The surface this nanobody covers is a patch of helices, loops and a little strand on a Caenorhabditis glutathione transferase. All structures and effects here come from a prediction model, not from experiments.

Target sequence: MTKYRLHYFNARGYAEASRAMFHMAGVEFEDVRYEIDDWIKEENTLKNEMPFGQMPVLEVDGEKIPQSVAIARFVANQLGFAGQTPVEKAWADAFTDLYKDFLIDMKPWAMIAFGYPGAAGDRDELKKTSLDPAKEKYFKLLSKRLEKSKSGFLLDSGISFPDLFFFETTTSLIELEKGFLGTDFPVVNAYFKRIAEHPKLKPYLETRPYSSK

Starting nanobody, the first lead: EVQLQASGGGFVQPGGSLRLSCAASGYTVSLWPNGWFRQAPGKEREFVSAISSSPDGKTYYADSVKGRFTISRDNSKNTVYLQMNSLRAEDTATYYCAPIVYDLFGGSADLYDYWGQGTQVTVSS

This is the structural model for those sequences.
Amino acid sequence: MTKYRLHYFNARGYAEASRAMFHMAGVEFEDVRYEIDDWIKEENTLKNEMPFGQMPVLEVDGEKIPQSVAIARFVANQLGFAGQTPVEKAWADAFTDLYKDFLIDMKPWAMIAFGYPGAAGDRDELKKTSLDPAKEKYFKLLSKRLEKSKSGFLLDSGISFPDLFFFETTTSLIELEKGFLGTDFPVVNAYFKRIAEHPKLKPYLETRPYSSK
Amino acid sequence: EVQLQASGGGFVQPGGSLRLSCAASGYTVSLWPNGWFRQAPGKEREFVSAISSSPDGKTYYADSVKGRFTISRDNSKNTVYLQMNSLRAEDTATYYCAPIVYDLFGGSADLYDYWGQGTQVTVSS
């Protein structure tokens, strides 16, 4: 049996899509969650054990794989959440890159909303100039794809790792910005509900540790 | 803008007490773990205490202050506190508070290092 150990902070963040896939597949893994005390007292030791000095890191039979998207792609391919054909796998990567573009566009607002020290600007103004335009642009693109989707997810073959990245980040946005979903993108709102009600995912969502981020 | 302001320092005799405050502005203080650090002249900055962002509010202390200092958080005032009792000469330092922020967007293990102005604590007989 392949032994999986996923290392990350005690937060949803960039590890949650991979955690979700393990649970959806019913595959055992060790979910290693570092508290801040672990990191403060052992930071140099922990960083030296991480390939790029960063988390998340996935151990696969002792081999350490860094970078959150690389980890998720690897897990998705192992567990069947990366699409079925080479072209479909390329689209999974394209939607994941689109997700990263969404993060970049909303970053000025996100830095304030997540409370990063030294972040500058007014949160309400940055919502108007950063978050709202990013939502408009990227939810419009999601709507166009979802209207044509045979599965109700980004890939016609079913749920895949880019769905989980969009879902997890949107979960955080809903918690940080009251009324974030609104009513302008009903196809996308239905899509997030569909992910949340997915029979393989829902049990995990109901039992997972609480995290504000 | 996101800021943390340390205050409450002062001059105190050995055995005395002080309460330091760290008021957060621009964000909710419980969003991140918060730490107290101190730096004496000619020394490196050192860890003093931390409180986690978890609902349990788990607390941590350097061995040198354990049993004498208590960290706490008041979410209604968006403020973290450090109650310092049984103060000693070696507690003399500038005290800094900081959120202990890891980069969720870059996946970095590095703590996001931001230091505001500290508050001076001087313990002298």

Numbering runs sequentially along each chain, without an antibody scheme. Residues belong to the nanobody unless marked as the target's.

## Trial 1: Three CDR3 positions

Problem: What does L104D/F105L/G107W do?

Solution: The model rates binding less likely and cannot place the nanobody confidently. Originally, L104 and F105 pack against target F114, and G107 forms a backbone hydrogen bond with target M55. Added charge, a lost ring or extra bulk could each be responsible.

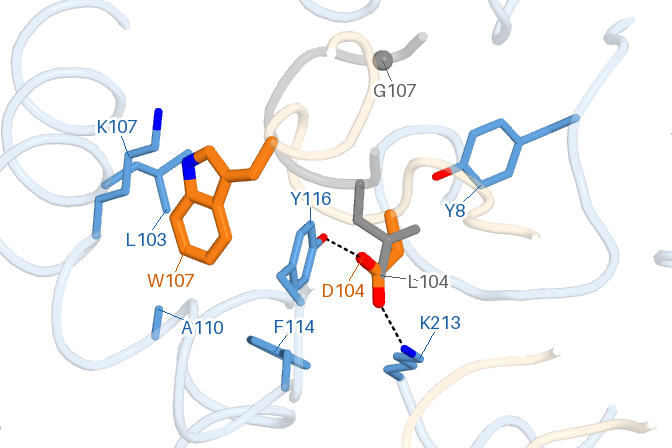
L104D and G107W near target Y8, F114 and K213, with old side chains gray, new ones orange and target residues blue. Only one of the repeated predictions is pictured each time, with dashes for its possible hydrogen bonds; only those that persist from model to model count as bonds in the text.

## Trial 2: Serine 108

Problem: How does S108I in CDR3 fare?

Solution: Predicted binding becomes less likely, with no reliable pose. The serine only grazes target F9, Q54 and M55, where a branched, nonpolar side chain may not fit.

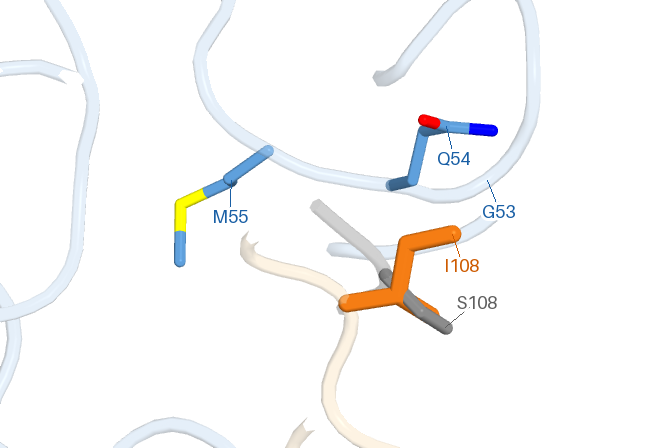
S108I beside target G53, Q54 and M55.

## Trial 3: Isoleucine at 114

Problem: What follows from Y114I, at the end of CDR3?

Solution: By the model, binding is about as likely as before. Neither side chain makes steady target contact in this background, and the tyrosine stays.

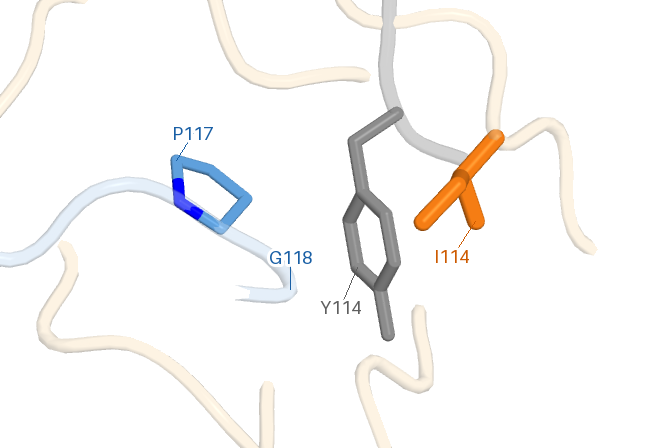
Y114I near target P117 and G118.

## Trial 4: Alanine 109

Problem: Does A109I in CDR3 change the picture?

Solution: The predicted chance of binding holds level, so alanine stays. Isoleucine keeps the packing on target W39 and reaches target F9, but loses the backbone hydrogen bond to that tryptophan, perhaps an even trade.

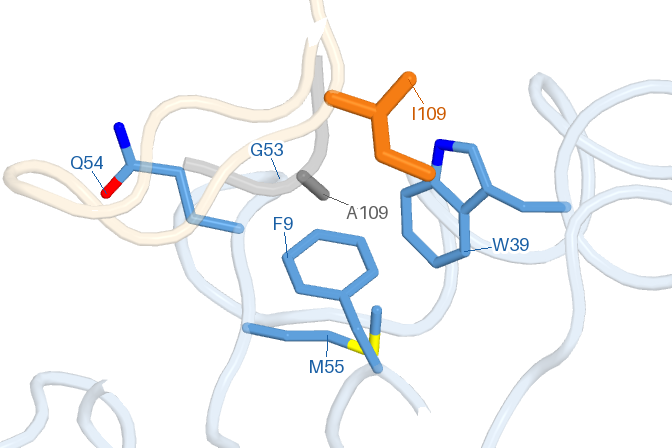
A109I among target F9, W39 and M55.

## Trial 5: Along CDR3

Problem: What about F105H/G107D/L111Y?

Solution: This design is less likely to bind, by the model, and its placement is uncertain. Polar replacements may disturb F105's packing on target F114 or G107's backbone bond to target M55. L111 had no steady contact, and the three effects cannot be separated.

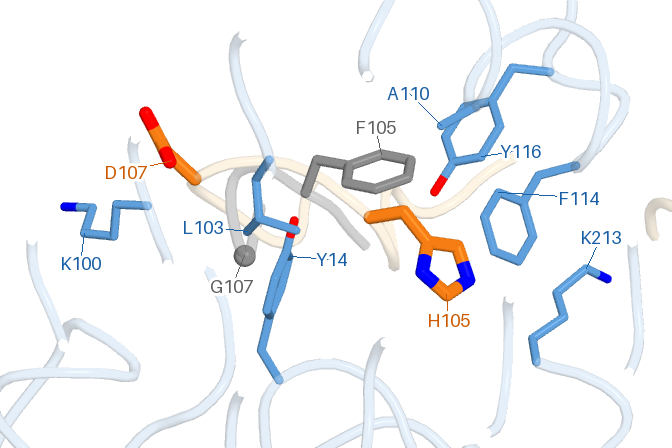
F105H and G107D near target Y14, L103 and F114.

## Trial 6: CDR2 and CDR3

Problem: How do S52T/I100L/Y112W work together?

Solution: The modelled likelihood of binding falls, and no dependable pose emerges. In the current lead, I100 packs on target I36 and I40, Y112 packs and hydrogen bonds at target P117, and S52 has no steady partner. Even conservative replacements alter shape, though the culprit is unknown.

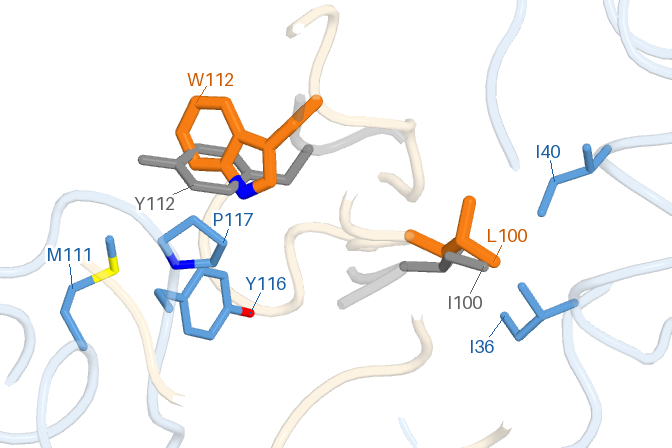
I100L and Y112W with target I36, I40 and P117.

## Trial 7: Aspartate 113

Problem: What happens with D113Y in CDR3?

Solution: The model finds binding more likely, making this the current lead. Aspartate had no steady contact, whereas tyrosine brushes target I40 and E43. Removing a negative charge near that glutamate may help. Elsewhere, F105 gains packing on target K107, while G107 and A109 lose backbone bonds.

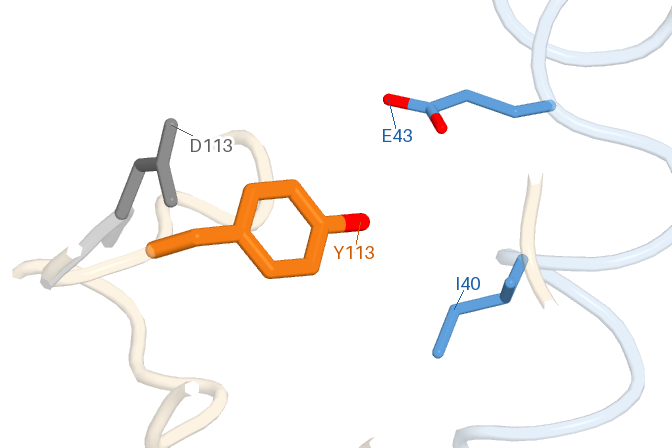
D113Y beside target I40 and E43.

## Trial 8: Proline 99

Problem: What does P99I do at the base of CDR3?

Solution: Binding is again more likely, by the model, and the replacement joins the current lead. Both residues pack on target P117, so that contact does not explain the gain. Removing proline may let the loop settle, since G107 and A109 regain backbone bonds to target M55 and W39.

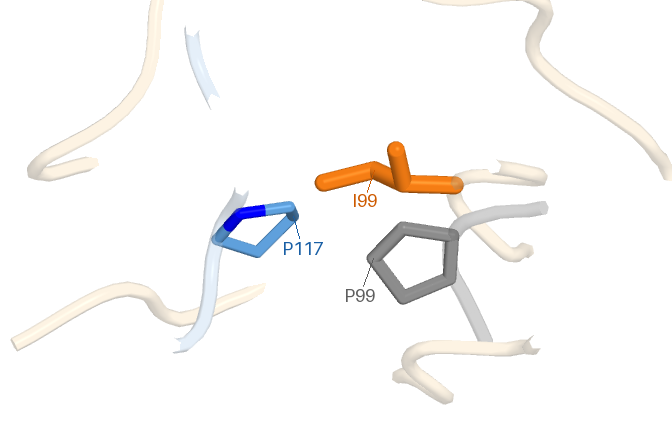
P99I against target P117.

## Trial 9: Proline 33

Problem: How does P33S in CDR1 compare?

Solution: The model sees little difference in the chance of binding. Serine packs on target I36 just as proline does, and the current lead stands.

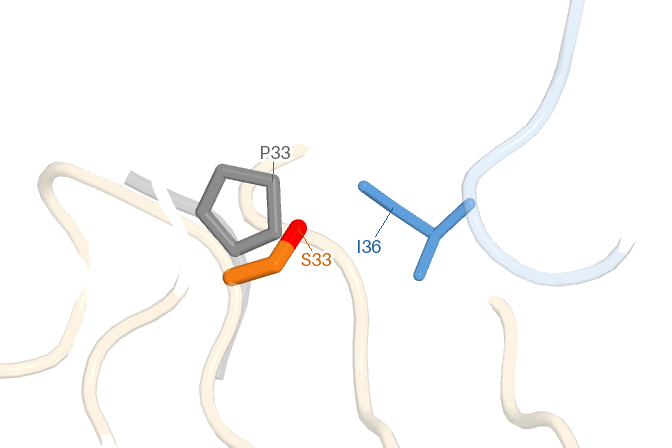
P33S next to target I36.

## Trial 10: Valine 101

Problem: What is the effect of V101G in CDR3?

Solution: Binding becomes far less likely in the prediction. Valine packs on target Y116 and P117, while glycine holds no steady contact. The replacement probably leaves a nonpolar gap and loosens the loop.

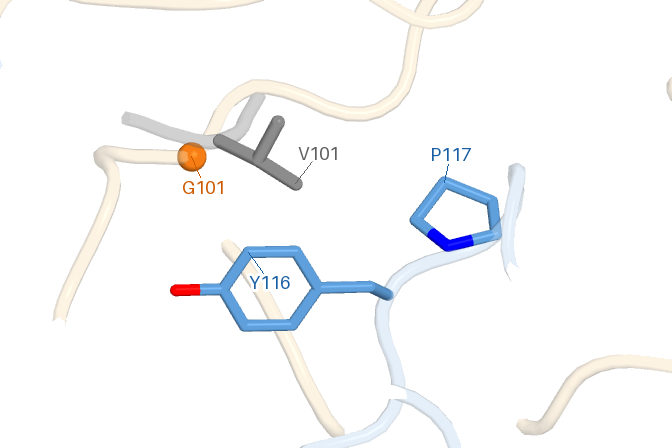
V101G beside target Y116 and P117.

## Trial 11: Across CDR3

Problem: Where does I99P/Y102I/A109S lead?

Solution: To a design the model considers less likely to bind. Positions 99 and 102 keep their partners, but 109 trades target W39, K47, G53 and Q54 for target Y8, Y14 and M55, suggesting a displaced loop. Reversing trial 8 may also contribute.

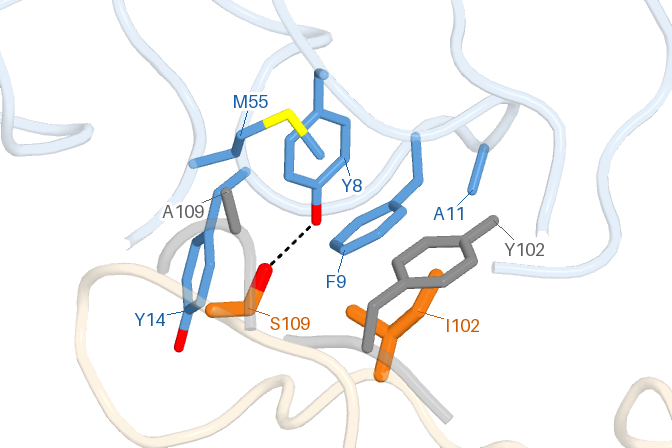
A109S and Y102I near target Y8, F9 and Y14, with the old binder laid onto the new pose.

## Trial 12: Arginine at 114

Problem: How does the current lead take Y114R?

Solution: Its predicted chance of binding drops. Unlike in trial 3, Y114 now packs on target P117 and G118. Arginine adds a hydrogen bond to target Y116's backbone but loses the glycine contact, while V2 and Y27 leave target P117. Tyrosine apparently fits this loop better.

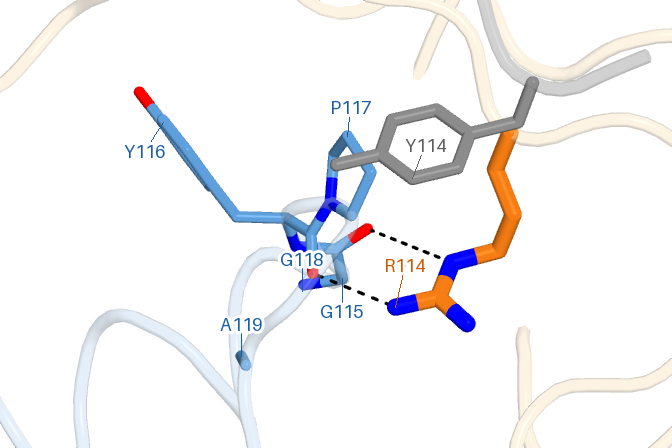
Y114R alongside target Y116, P117 and G118.

## Trial 13: CDR1 and CDR3

Problem: What comes of W32Y/V101G/Y102F?

Solution: By the model, this combination is far less likely to bind. Position 101 again loses its packing, 32 loses contact with target K213, and 102 loses its backbone bond to target Y116. V101G was very costly alone, so it could account for the result.

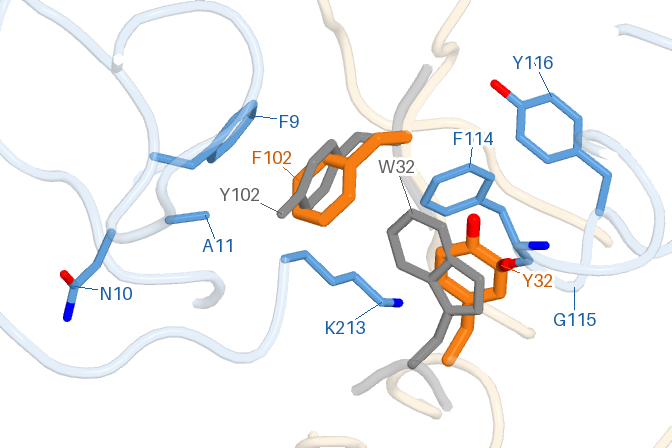
W32Y and Y102F near target F9, F114, Y116 and K213.

## Trial 14: Phenylalanine at 114

Problem: What does removing a hydroxyl with Y114F do?

Solution: It makes binding less likely, according to the model. The ring still packs on target P117 but, like arginine, misses target G118. Tyrosine's reach seems useful in this background.

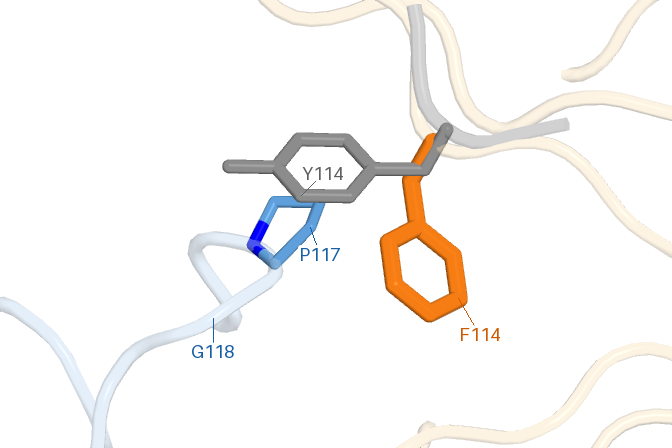
Y114F beside target P117 and G118.

## Trial 15: Alanine 50

Problem: How does A50R in CDR2 turn out?

Solution: The model judges binding far less likely. Alanine just skims target I36, whereas arginine forms a salt bridge with target D37 and packs on target I40. However, F47 loses that isoleucine, and G107 and A109 lose backbone bonds. The long side chain probably disrupts more than its charge repays.

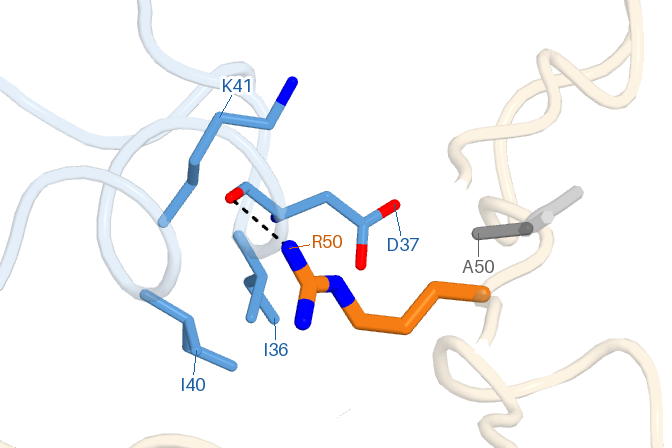
A50R among target I36, D37 and I40.

## Trial 16: Both loops

Problem: What results from G26I/P33S in CDR1 with D110W in CDR3?

Solution: The design is more likely to bind, by the model, and becomes the current lead in a shifted pose. D110 had a salt bridge with target K47 but sat near like-charged target E43. Tryptophan hydrogen bonds to that glutamate and packs on target W39, E43, L46, K47, Q54 and M55. I26 newly grazes target A119, and S33 retains target I36. Broader packing and reduced repulsion are plausible causes, but D110W is never tested alone.

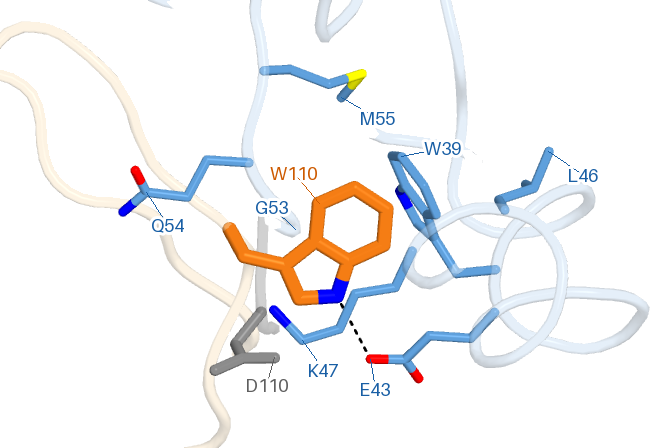
D110W surrounded by target W39, E43, L46, K47, Q54 and M55.

## What the target wants

The best design carries G26I/P33S/P99I/D110W/D113Y. With a confidently predicted interface, it is far more likely than the start to bind, by the model.

Final sequence: EVQLQASGGGFVQPGGSLRLSCAASIYTVSLWSNGWFRQAPGKEREFVSAISSSPDGKTYYADSVKGRFTISRDNSKNTVYLQMNSLRAEDTATYYCAIIVYDLFGGSAWLYYYWGQGTQVTVSS

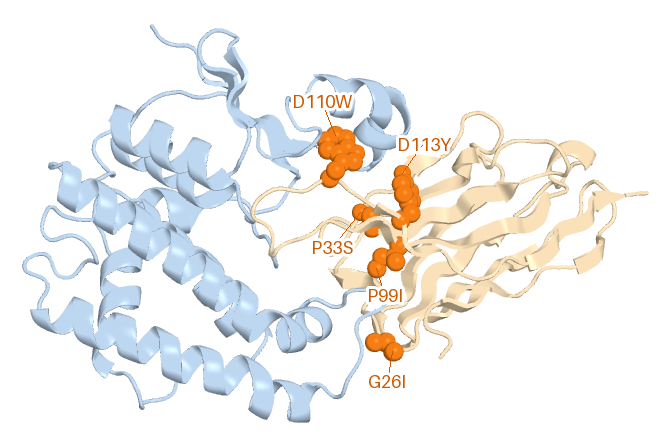
The final complex, with the target pale blue, the nanobody pale orange and changed side chains as orange spheres.

The predictions favor nonpolar and aromatic packing on the target's F114 to G118 stretch, notably from I99, V101 and Y114, with W32, L104 and F105 alongside. Near target E43, they prefer uncharged aromatics to aspartate: tyrosine at 113 and, with less direct evidence, tryptophan at 110.

They also favor small residues at 50 and 108, and keeping G107, where CDR3's backbone meets the target. Positions 33 and 109 tolerate some change. The replacements to avoid are glycine at 101, proline at 99, and arginine at 50, whose salt bridge comes with a loss of neighboring contacts.